Designing a minibinder for carbon monoxide dehydrogenase subunit G

Target, carbon monoxide dehydrogenase subunit G (possibly a single domain of it): MQMSDARDIKADRATVWAALLSPEVLKECVPGAQEVTGTPEDGFEATVVQKVGPVKATFKGMVKVSNIVEMQSLTLTGEGKGGAAGYAKGGANVRLEDSETGTRLSYDVEASVGGKLAQLGSRLVDGFAKKMADQFFARLEEVLEGPSEDDPEPEAEKKGWLKRLIS

Starting binder: SAEAEELGSVIDQLDEAFERVRENRYSEAAIEDALRIARNLLRDSESPRIRRIIEIAQSRLERFLARARQ

Co-folded model of the target and the binder:
């Protein structure tokens, strides 16, 4: 699976950059993430519970940050093992540019799987991987911006959002 | 660890600051008070991890302030 997209985020580049390097934010942005620890320098360790079609697995793995150009671009690469379900590998090239309303975040994502997950077929796996990438960046946008300005009660749902980052 | 204890304290103080903003209906004065707390926390922390969290909170407070001034 390969995909590319871009988002305008209403936060400056330094703030978006800080979020991408924060294991607390990464945990909030990855659906099913139970734990994300580590540092950008040492890499992150992650535990993620997911269901892909009929296959449910707990993935444990590592994410490495490389090709770092401060506040401009970075590469995330990772792989995880899901026991009997198989393995997953992925990566993202992320680029940040100033925009009129904050930051334009552009990304290229690739992902592949093996073992039982690969037996599900490329259509199902690619659809799931695209959904995961879309959800990651949507959640990142929400962490940085908060609920939409058009929400009826935009701030009521934010109680405890900081505590969720460390829970 | 000392970092984990500091992070917990920082999160508690920021959470209380956001609560006061909400309780005061996102008034400009309440938001500015929260920003002062965040600036003090940022100045006092040497942890890159903790500083990143404070910066994210500041960014959200600055957006609240911009809305309040519209």
């Amino acid at each position: 699976m390969q995909m590319s997209d871009a988002r305008d985020i209403k936060a400056d580049r330094a703030t978006v950059w800080a979020a991408l390097l924060s294991p607390e934010v990464l945990k909030e942005c990855v659906p099913g993430a139970q734990e994300v620890t580590g540092t950008p320098e040492d890499g992150f360790e992650a535990t993620v519970v997911q269901k892909v079609g009929p296959v449910k697995a707990t993935f444990k793995g590592m994410v490495k940050v490389s090709n770092i150009v401060e506040m401009q671009s970075l590469t995330l690469t990772g792989e995880g093992k899901g026991g009997a379900a198989g393995y997953a590998k992925g990566g993202a090239n992320v680029r940040l540019e100033d925009s009129e309303t904050g930051t334009r975040l552009s990304y290229d994502v690739e992902a592949s799987v093996g073992g039982k997950l690969a037996q599900l077929g490329s259509r199902l796996v690619d659809g799931f991987a695209k959904k995961m990438a879309d959800q990651f960046f949507a959640r990142l946008e929400e962490v940085l911006e908060g609920p939409s300005e058009d929400d009826p009660e935009p701030e009521a749902e934010k109680k405890g959002w900081l505590k969720r980052l460390i829970s | 660890s000392a970092e984990a204890e500091e992070l917990g304290s920082v999160i508690d103080q920021l959470d209380e600051a956001f609560e006061r903003v909400r309780e005061n209906r996102y008034s400009e004065a309440a938001i500015e008070d929260a920003l002062r707390i965040a600036r003090n926390l940022l100045r006092d922390s040497e942890s890159p991890r903790i500083r990143r969290i404070i910066e994210i909170a500041q960014s959200r407070l600055e957006r609240f302030l911009a809305r309040a001034r519209q």

Every structure and outcome here is a computer prediction, and none has been measured in the lab.

1. What happens if the binder takes E19->N in helix 1 and R52->M, R60->F and F64->Y in helix 3? The candidate ranks far worse than the starting design and has no reliable pose. Binder R52 had rested on target A18, L21 and P40, while R60 hydrogen-bonded to the backbone of target E142 and V143 and lay against W161. E19 and F64 only grazed the target, so the lost arginines are the likelier cause.

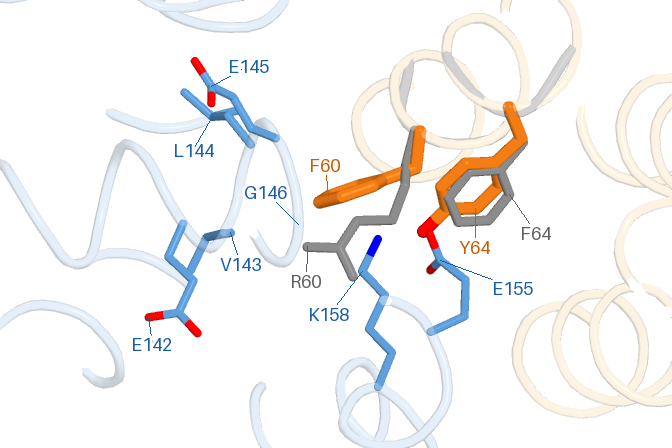
R60->F and F64->Y laid onto the earlier pose near target E142, V143 and E155, with old side chains gray, new ones orange and target residues blue. These views use one predicted model apiece and draw its polar contacts as dashes; the text counts only contacts that most of the models share.

2. How does the binder fare with L14->I in helix 1 and E55->S, R60->M and R67->H in helix 3? It ranks worse. The pose shifts, with binder M60 lying on target A19, V25 and W161, and H67 meeting target E70 where R67 had formed a salt bridge with E149. Methionine can pack but cannot donate arginine's hydrogen bonds, which may help explain the move.

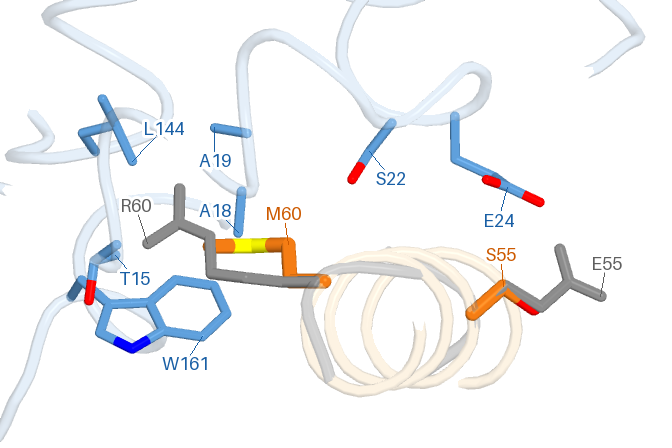
R60->M and E55->S near target A18, A19, E24 and W161, with the old binder laid onto the new pose.

3. What about I11->L in helix 1 with S59->A in helix 3? The candidate falls far behind in the prediction, with no trustworthy placement. Binder I11 had fitted against target L162, K163 and I166, and S59 against T15. Leucine branches farther from the backbone than isoleucine, so shape may matter here, although the alanine could share the blame.

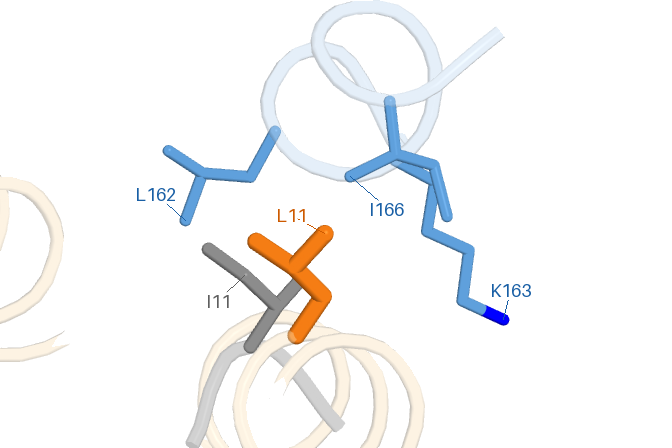
I11->L beside target L162, K163 and I166.

4. Where do L14->I and R22->K in helix 1, Y26->I in the following loop and F64->M in helix 3 leave the binder? It underperforms in silico, and its pose is uncertain. Binder R22 had touched target K159, an awkward pairing of like charges that lysine would preserve. Y26 had lain on target E155, while L14 and F64 made only light contact. No single cause stands out.

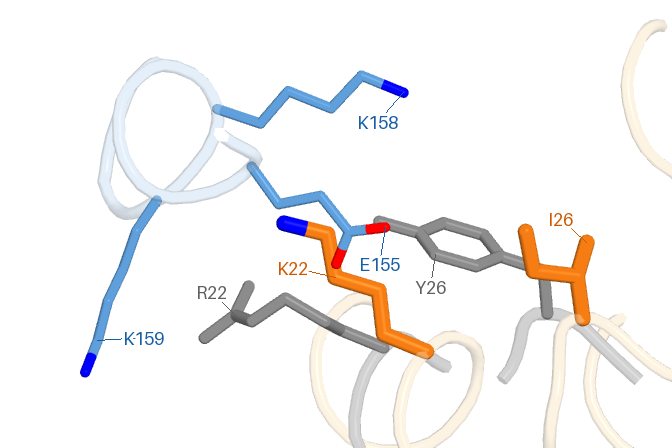
R22->K and Y26->I near target E155, K158 and K159.

5. What follows from R60->E and R63->Q, both in helix 3? The modelled interaction gets much weaker, and no convincing pose remains. Binder R60 had bonded to the target backbone, and R63 had touched target K10 and E145 while pairing with E149. Removing two positive charges and adding a negative one probably suits this glutamate-rich stretch poorly.

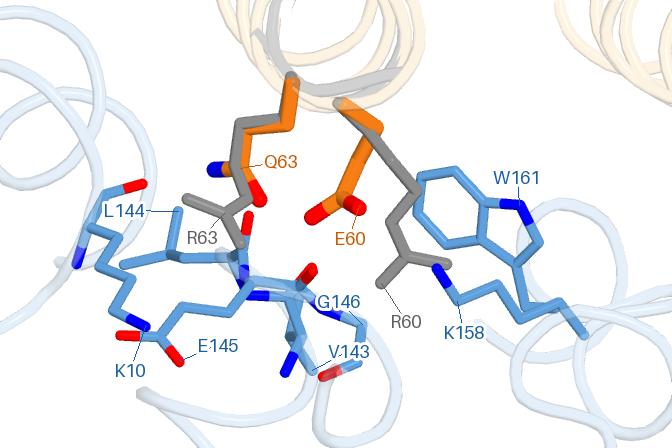
R60->E and R63->Q laid onto the earlier pose near target K10, V143, E145 and W161.

6. How does the binder respond to I11->V in helix 1 and S45->T in a loop? The candidate ranks better and becomes the running best, keeping both changes. Binder V11 retains the contacts with target L162, K163 and I166, while position 45 stays clear of the target. Binder L14 now settles on target L162, and R52 reaches S22. Valine keeps isoleucine's branching near the backbone with less bulk, which may let the helix sit more snugly.

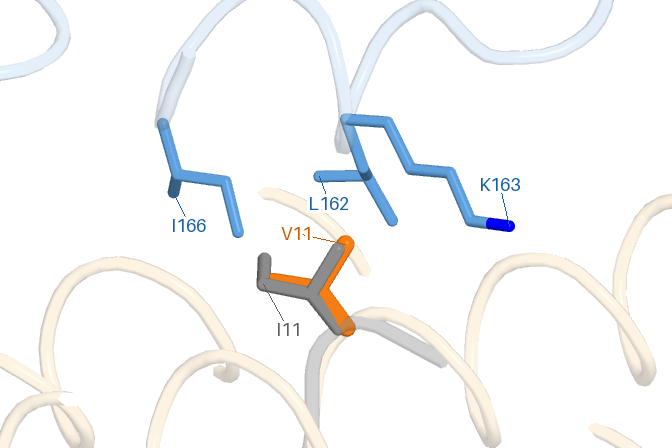
I11->V beside target L162, K163 and I166.

7. What if D15->F and F18->Y in helix 1 join R60->F and R67->Y in helix 3? The set is predicted to destabilize the complex greatly, leaving no dependable pose. Binder D15 had bonded to the backbone of target G160 and paired with K163, and F18 had covered W161 and L162. R60 had bonded to the backbone of target V143, and R67 had paired with E149. Aromatic rings cannot form salt bridges, and the loss of so much polar pairing probably counts against them.

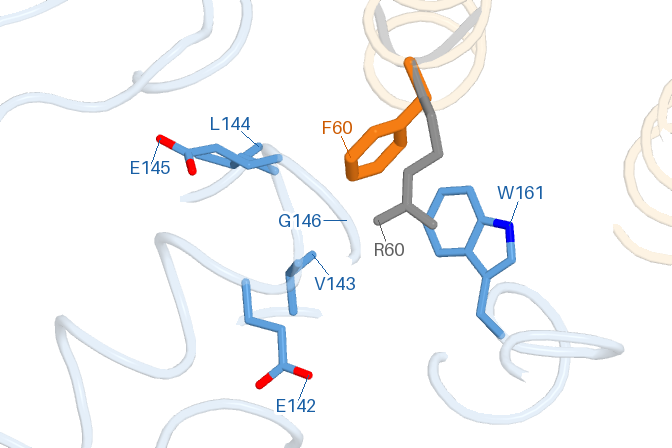
R60->F laid onto the earlier pose near target E142, V143 and W161.

8. What do E55->Q and Q58->R in helix 3 bring? The candidate comes out far ahead in the prediction, and both changes pass into the running best. Contacts explain little: binder Q55 only brushes target A14, T15 and A18, R58 has no consistent partner, and R63 even loses its salt bridge to target E149. The pair makes the binder more positive near target D12, which may help on an acidic surface.

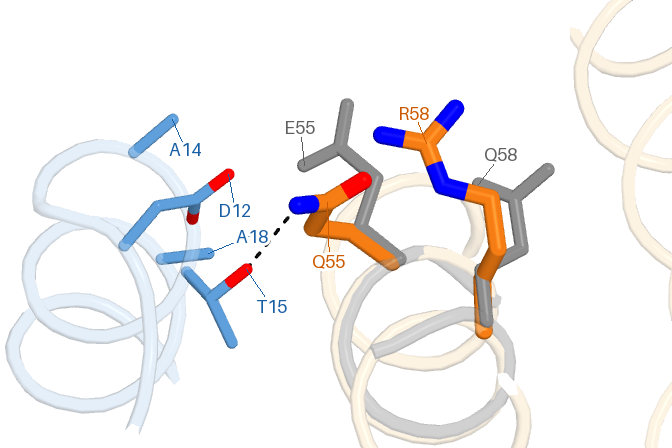
E55->Q and Q58->R near target D12, A14, T15 and A18.

9. How do L7->V in helix 1 and A57->F in helix 3 play out? The candidate ranks far worse. Binder V7 still meets target I166, and F57 presses on L162, which alanine had only skimmed. Binder F18 and E19 also gain contacts with target E157 and K159. The contacts do not account for the drop, though the large ring may crowd the space around L162.

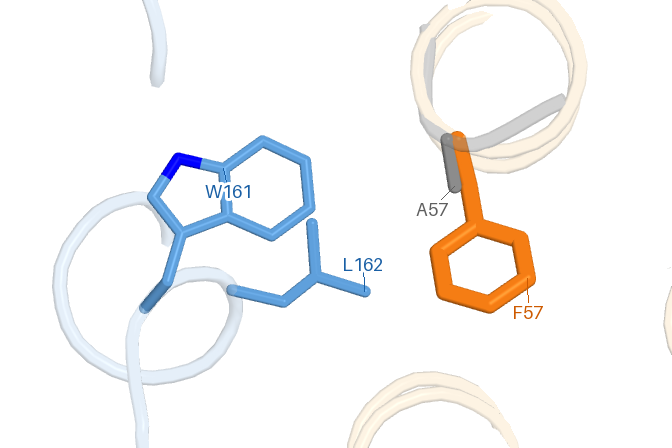
A57->F beside target W161 and L162.

10. What comes of Y26->D in the first loop and R52->M in helix 3? The modelled interaction weakens sharply, with no reliable pose. Binder Y26 had been just within reach of target E157, which aspartate might repel. R52 had stretched across target A18, L21 and P40, and methionine offers a long chain without the polar tip. Either change could be responsible.

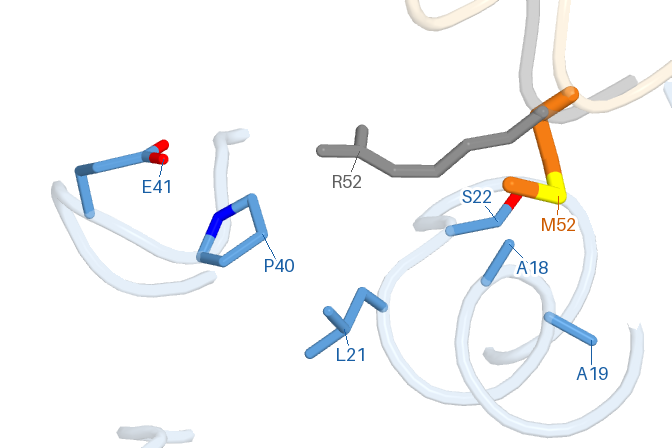
R52->M near target A18, L21, S22 and P40.

11. What is the effect of A2->P and G8->E in helix 1 with S59->G and F64->Y in helix 3? The candidate outperforms the running best in silico and replaces it, carrying all four changes forward. Binder Y64 keeps phenylalanine's contact with target E157 and adds a hydrogen bond, which its hydroxyl makes possible. G59 eases away from target T15, Q55 closes on A14 and A18, and I53 reaches L162. Binder positions 2 and 8 stay out of contact. The new bond may contribute, but F64->Y also appears in candidate 1, so it is no guarantee.

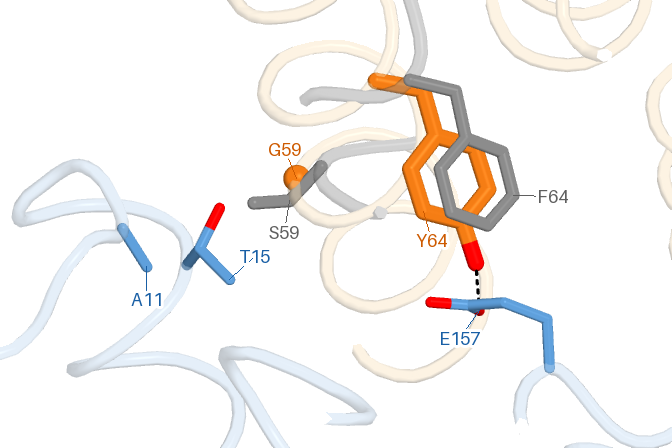
F64->Y and S59->G near target A11, T15 and E157.

12. How does the binder take L14->I in helix 1 and A57->K in helix 3? It underperforms by a wide margin in silico and cannot be placed with confidence. Both binder positions had faced target L162, L14 closely and A57 lightly. A long, charged lysine seems ill suited to that hydrophobic spot, though L14->I has also featured in two earlier setbacks.

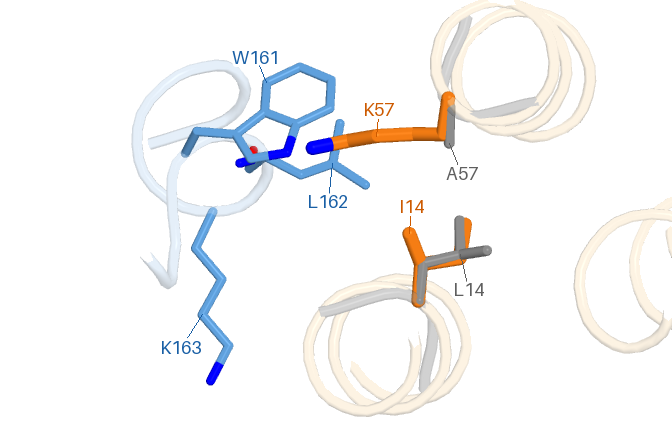
A57->K and L14->I laid onto the earlier pose near target W161, L162 and K163.

13. What about E8->A and V11->L in helix 1 with Q55->S and Y64->R in helix 3? The candidate ranks far worse. Binder A8 stays out of contact, L11 keeps valine's partners, and R64 turns the hydrogen bond with target E157 into a salt bridge. However, S55 loses glutamine's bond to target T15 and its close fit on A14 and A18, while R60 and R63 lose links to target E145. Helix 3 may be less well seated, and leucine at 11 is again a suspect.

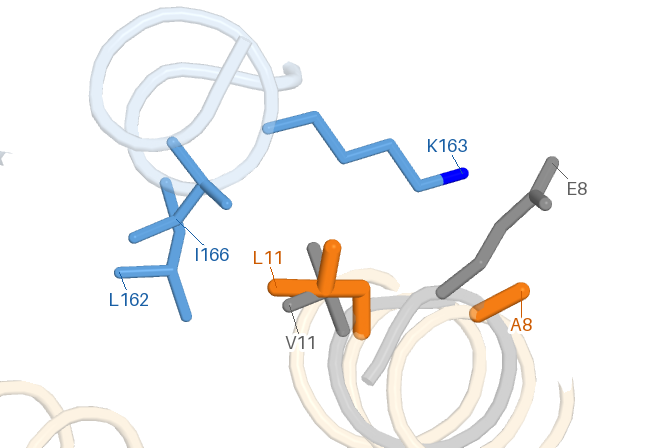
V11->L and E8->A near target L162, K163 and I166.

14. Where do R52->N and A57->R, both in helix 3, lead? They are predicted to destabilize the complex severely, and no credible pose emerges. Asparagine is probably too short to span target A18, L21 and P40 as binder R52 did. Arginine at 57 would put bulk and charge next to target L162, echoing candidate 12.

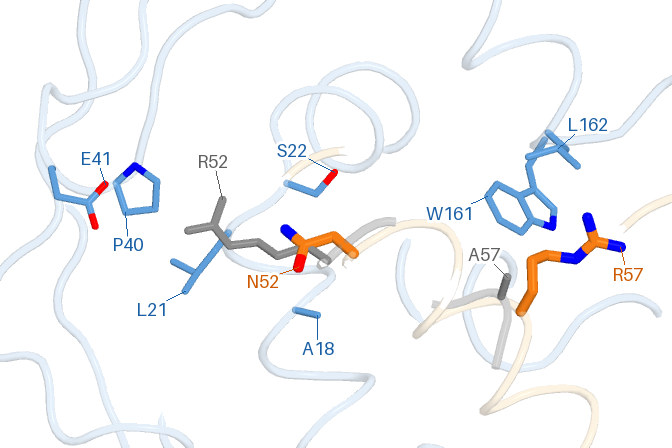
R52->N and A57->R near target A18, L21, P40 and L162.

15. What happens with D12->Q in helix 1 and R49->M, R63->E and R67->Y in helix 3? The candidate lands far behind in the prediction, its placement unresolved. Binder D12 had paired with target K163 and R49 with target E24, and neutral replacements cannot keep those salt bridges. Binder R63 had bonded to the backbone of target E145, with R67 lightly touching nearby. Glutamate at 63 would face like charges, so poorer charge matching is a plausible cause.

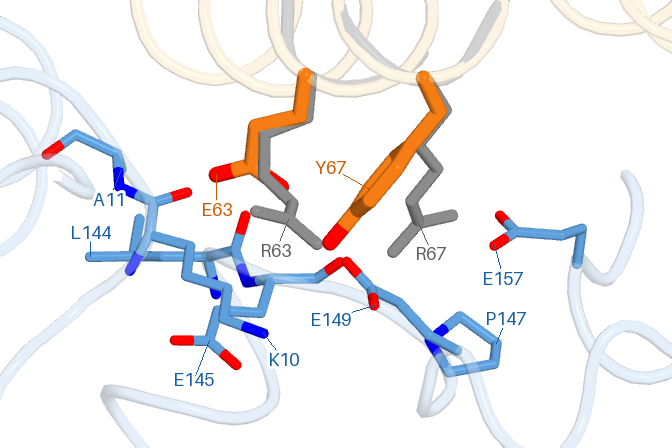
R63->E and R67->Y laid onto the earlier pose near target K10, E145, P147 and E149.

16. How do D15->N and E19->R in helix 1 combine with Q55->K and Y64->M in helix 3? The modelled interaction gets far weaker. Binder N15 shifts from target K163 to G160, and R19 loses a faint contact with K159. K55 gives up the hydrogen bond to target T15, M64 gives up the one to E157, and R60 no longer bonds to the V143 backbone. These losses seem to outweigh a new salt bridge between binder E8 and target K163.

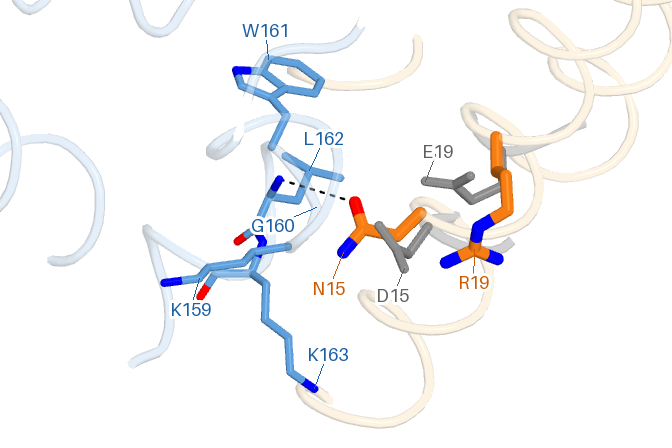
D15->N and E19->R near target K159, G160 and K163.

17. What results from F18->S and E19->S in helix 1 with R52->A and Q55->R in helix 3? The candidate ranks about the same, and the running best stays. Binder S18 loses the ring's contact with target W161, S19 touches nothing steadily, A52 keeps only target A18, and R55 rests on T15. Binder I56 picks up target V143 and W161, perhaps compensating. Neither F18 nor R52 appears indispensable, at least in this combination.

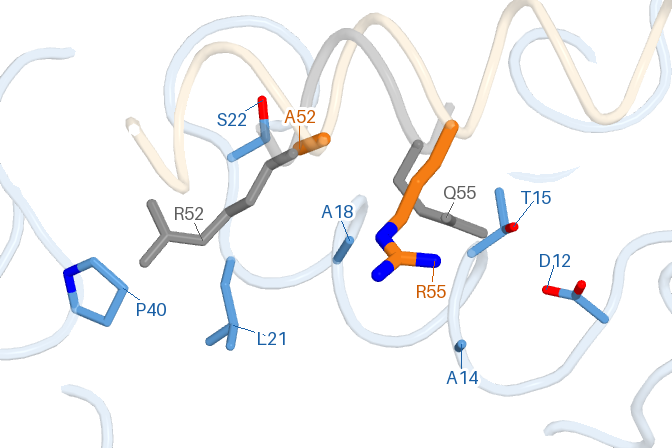
R52->A and Q55->R near target T15, A18, L21 and P40.

18. What do E19->D in helix 1 and R52->K in helix 3 do? The candidate comes out behind in the prediction. Binder D19 grazes target K159 as glutamate did, and K52 keeps target A18 and L21 while trading P40 for S22. Binder I53, I56 and R60 each lose a contact, although F18 and I56 gain others. Both charges are preserved, so a subtle shift in packing may be responsible.

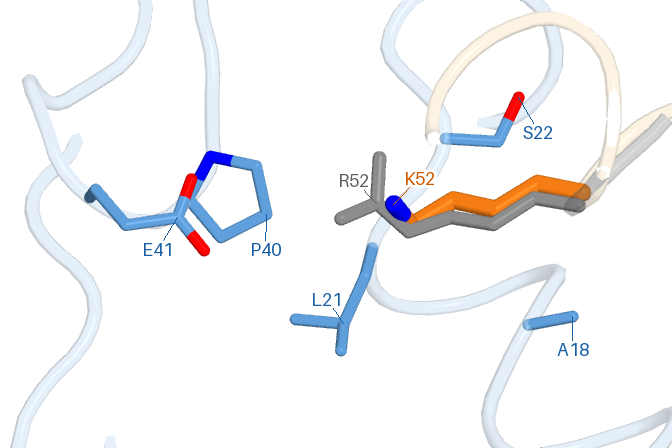
R52->K near target A18, L21, S22 and P40.

19. How does the binder fare with L41->H in helix 2, E46->R in the next loop, and I50->T and A66->E in helix 3? The candidate ranks better and becomes the running best with all four changes. None of these positions touches the target steadily, before or after. Binder D15 gains hydrogen bonds to the backbone of target W161 and L162, while I53 and Q55 lose some packing. Any benefit is presumably indirect, perhaps through the way the binder's helices sit together.

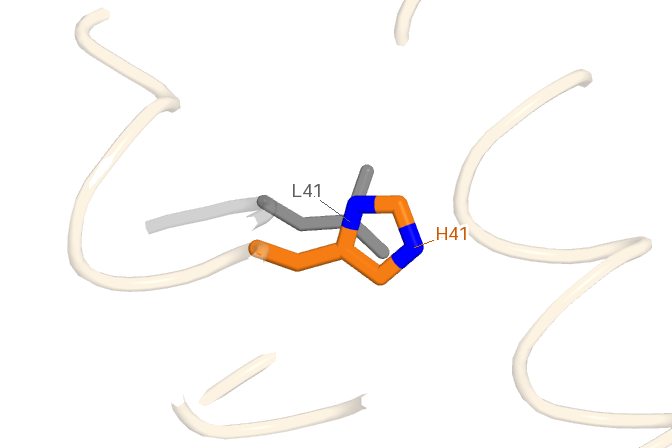
L41->H on the binder, with no target residue close enough to be drawn.

The overall best design is candidate 19, which gathers the changes from candidates 6, 8, 11 and 19. It ranks far better than the starting design, and its interface is predicted with confidence.

Final binder: SPEAEELESVVDQLDEAFERVRENRYSEAAIEDALRIARNHLRDTRSPRTRRIIQIARGRLERYLERARQ

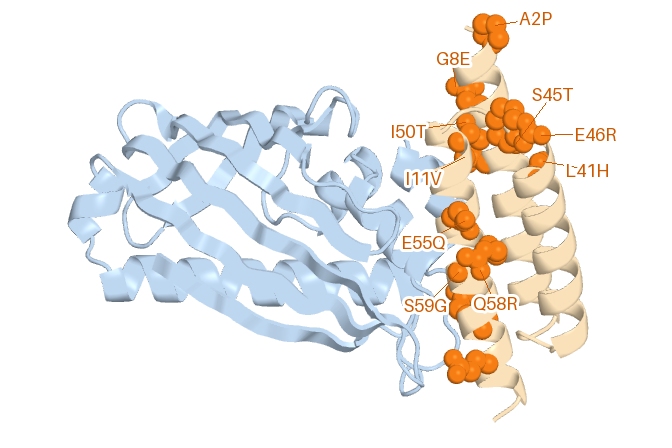
The whole final complex, with the target pale blue, the binder pale orange and side chains that differ from the start shown as orange spheres.

The predictions favor a binder that combines compact hydrophobic packing with well-placed charges, though every change came in company and individual roles remain inferences. Target W161, L162 and I166 form a hydrophobic patch covered by binder L7, V11, L14, F18, I53 and A57. Valine suits position 11, leucine 14 and a small side chain 57. At the edge of the patch, the predictions favor aspartates: binder D12 pairs with target K163, and D15 bonds to the backbone from W161 to K163.

Along helix 3, they favor long, positive hydrogen-bond donors. Binder R60 bonds to the backbone of target E142 and V143, R63 and R67 pair with target E149, R49 with E24, and R58 with D12 in the final model. Binder Q55 and I56 sit on the target helix that carries T15, A18 and A19. Binder R52 lies across target A18, L21 and P40, although one candidate holds its rank with alanine there.

The predictions argue against bulky or charged residues at binder position 57, leucine at 11, isoleucine at 14, and replacing the arginines at 60, 63 and 67. Added contacts alone do not reliably improve the rank, while changes away from the interface can.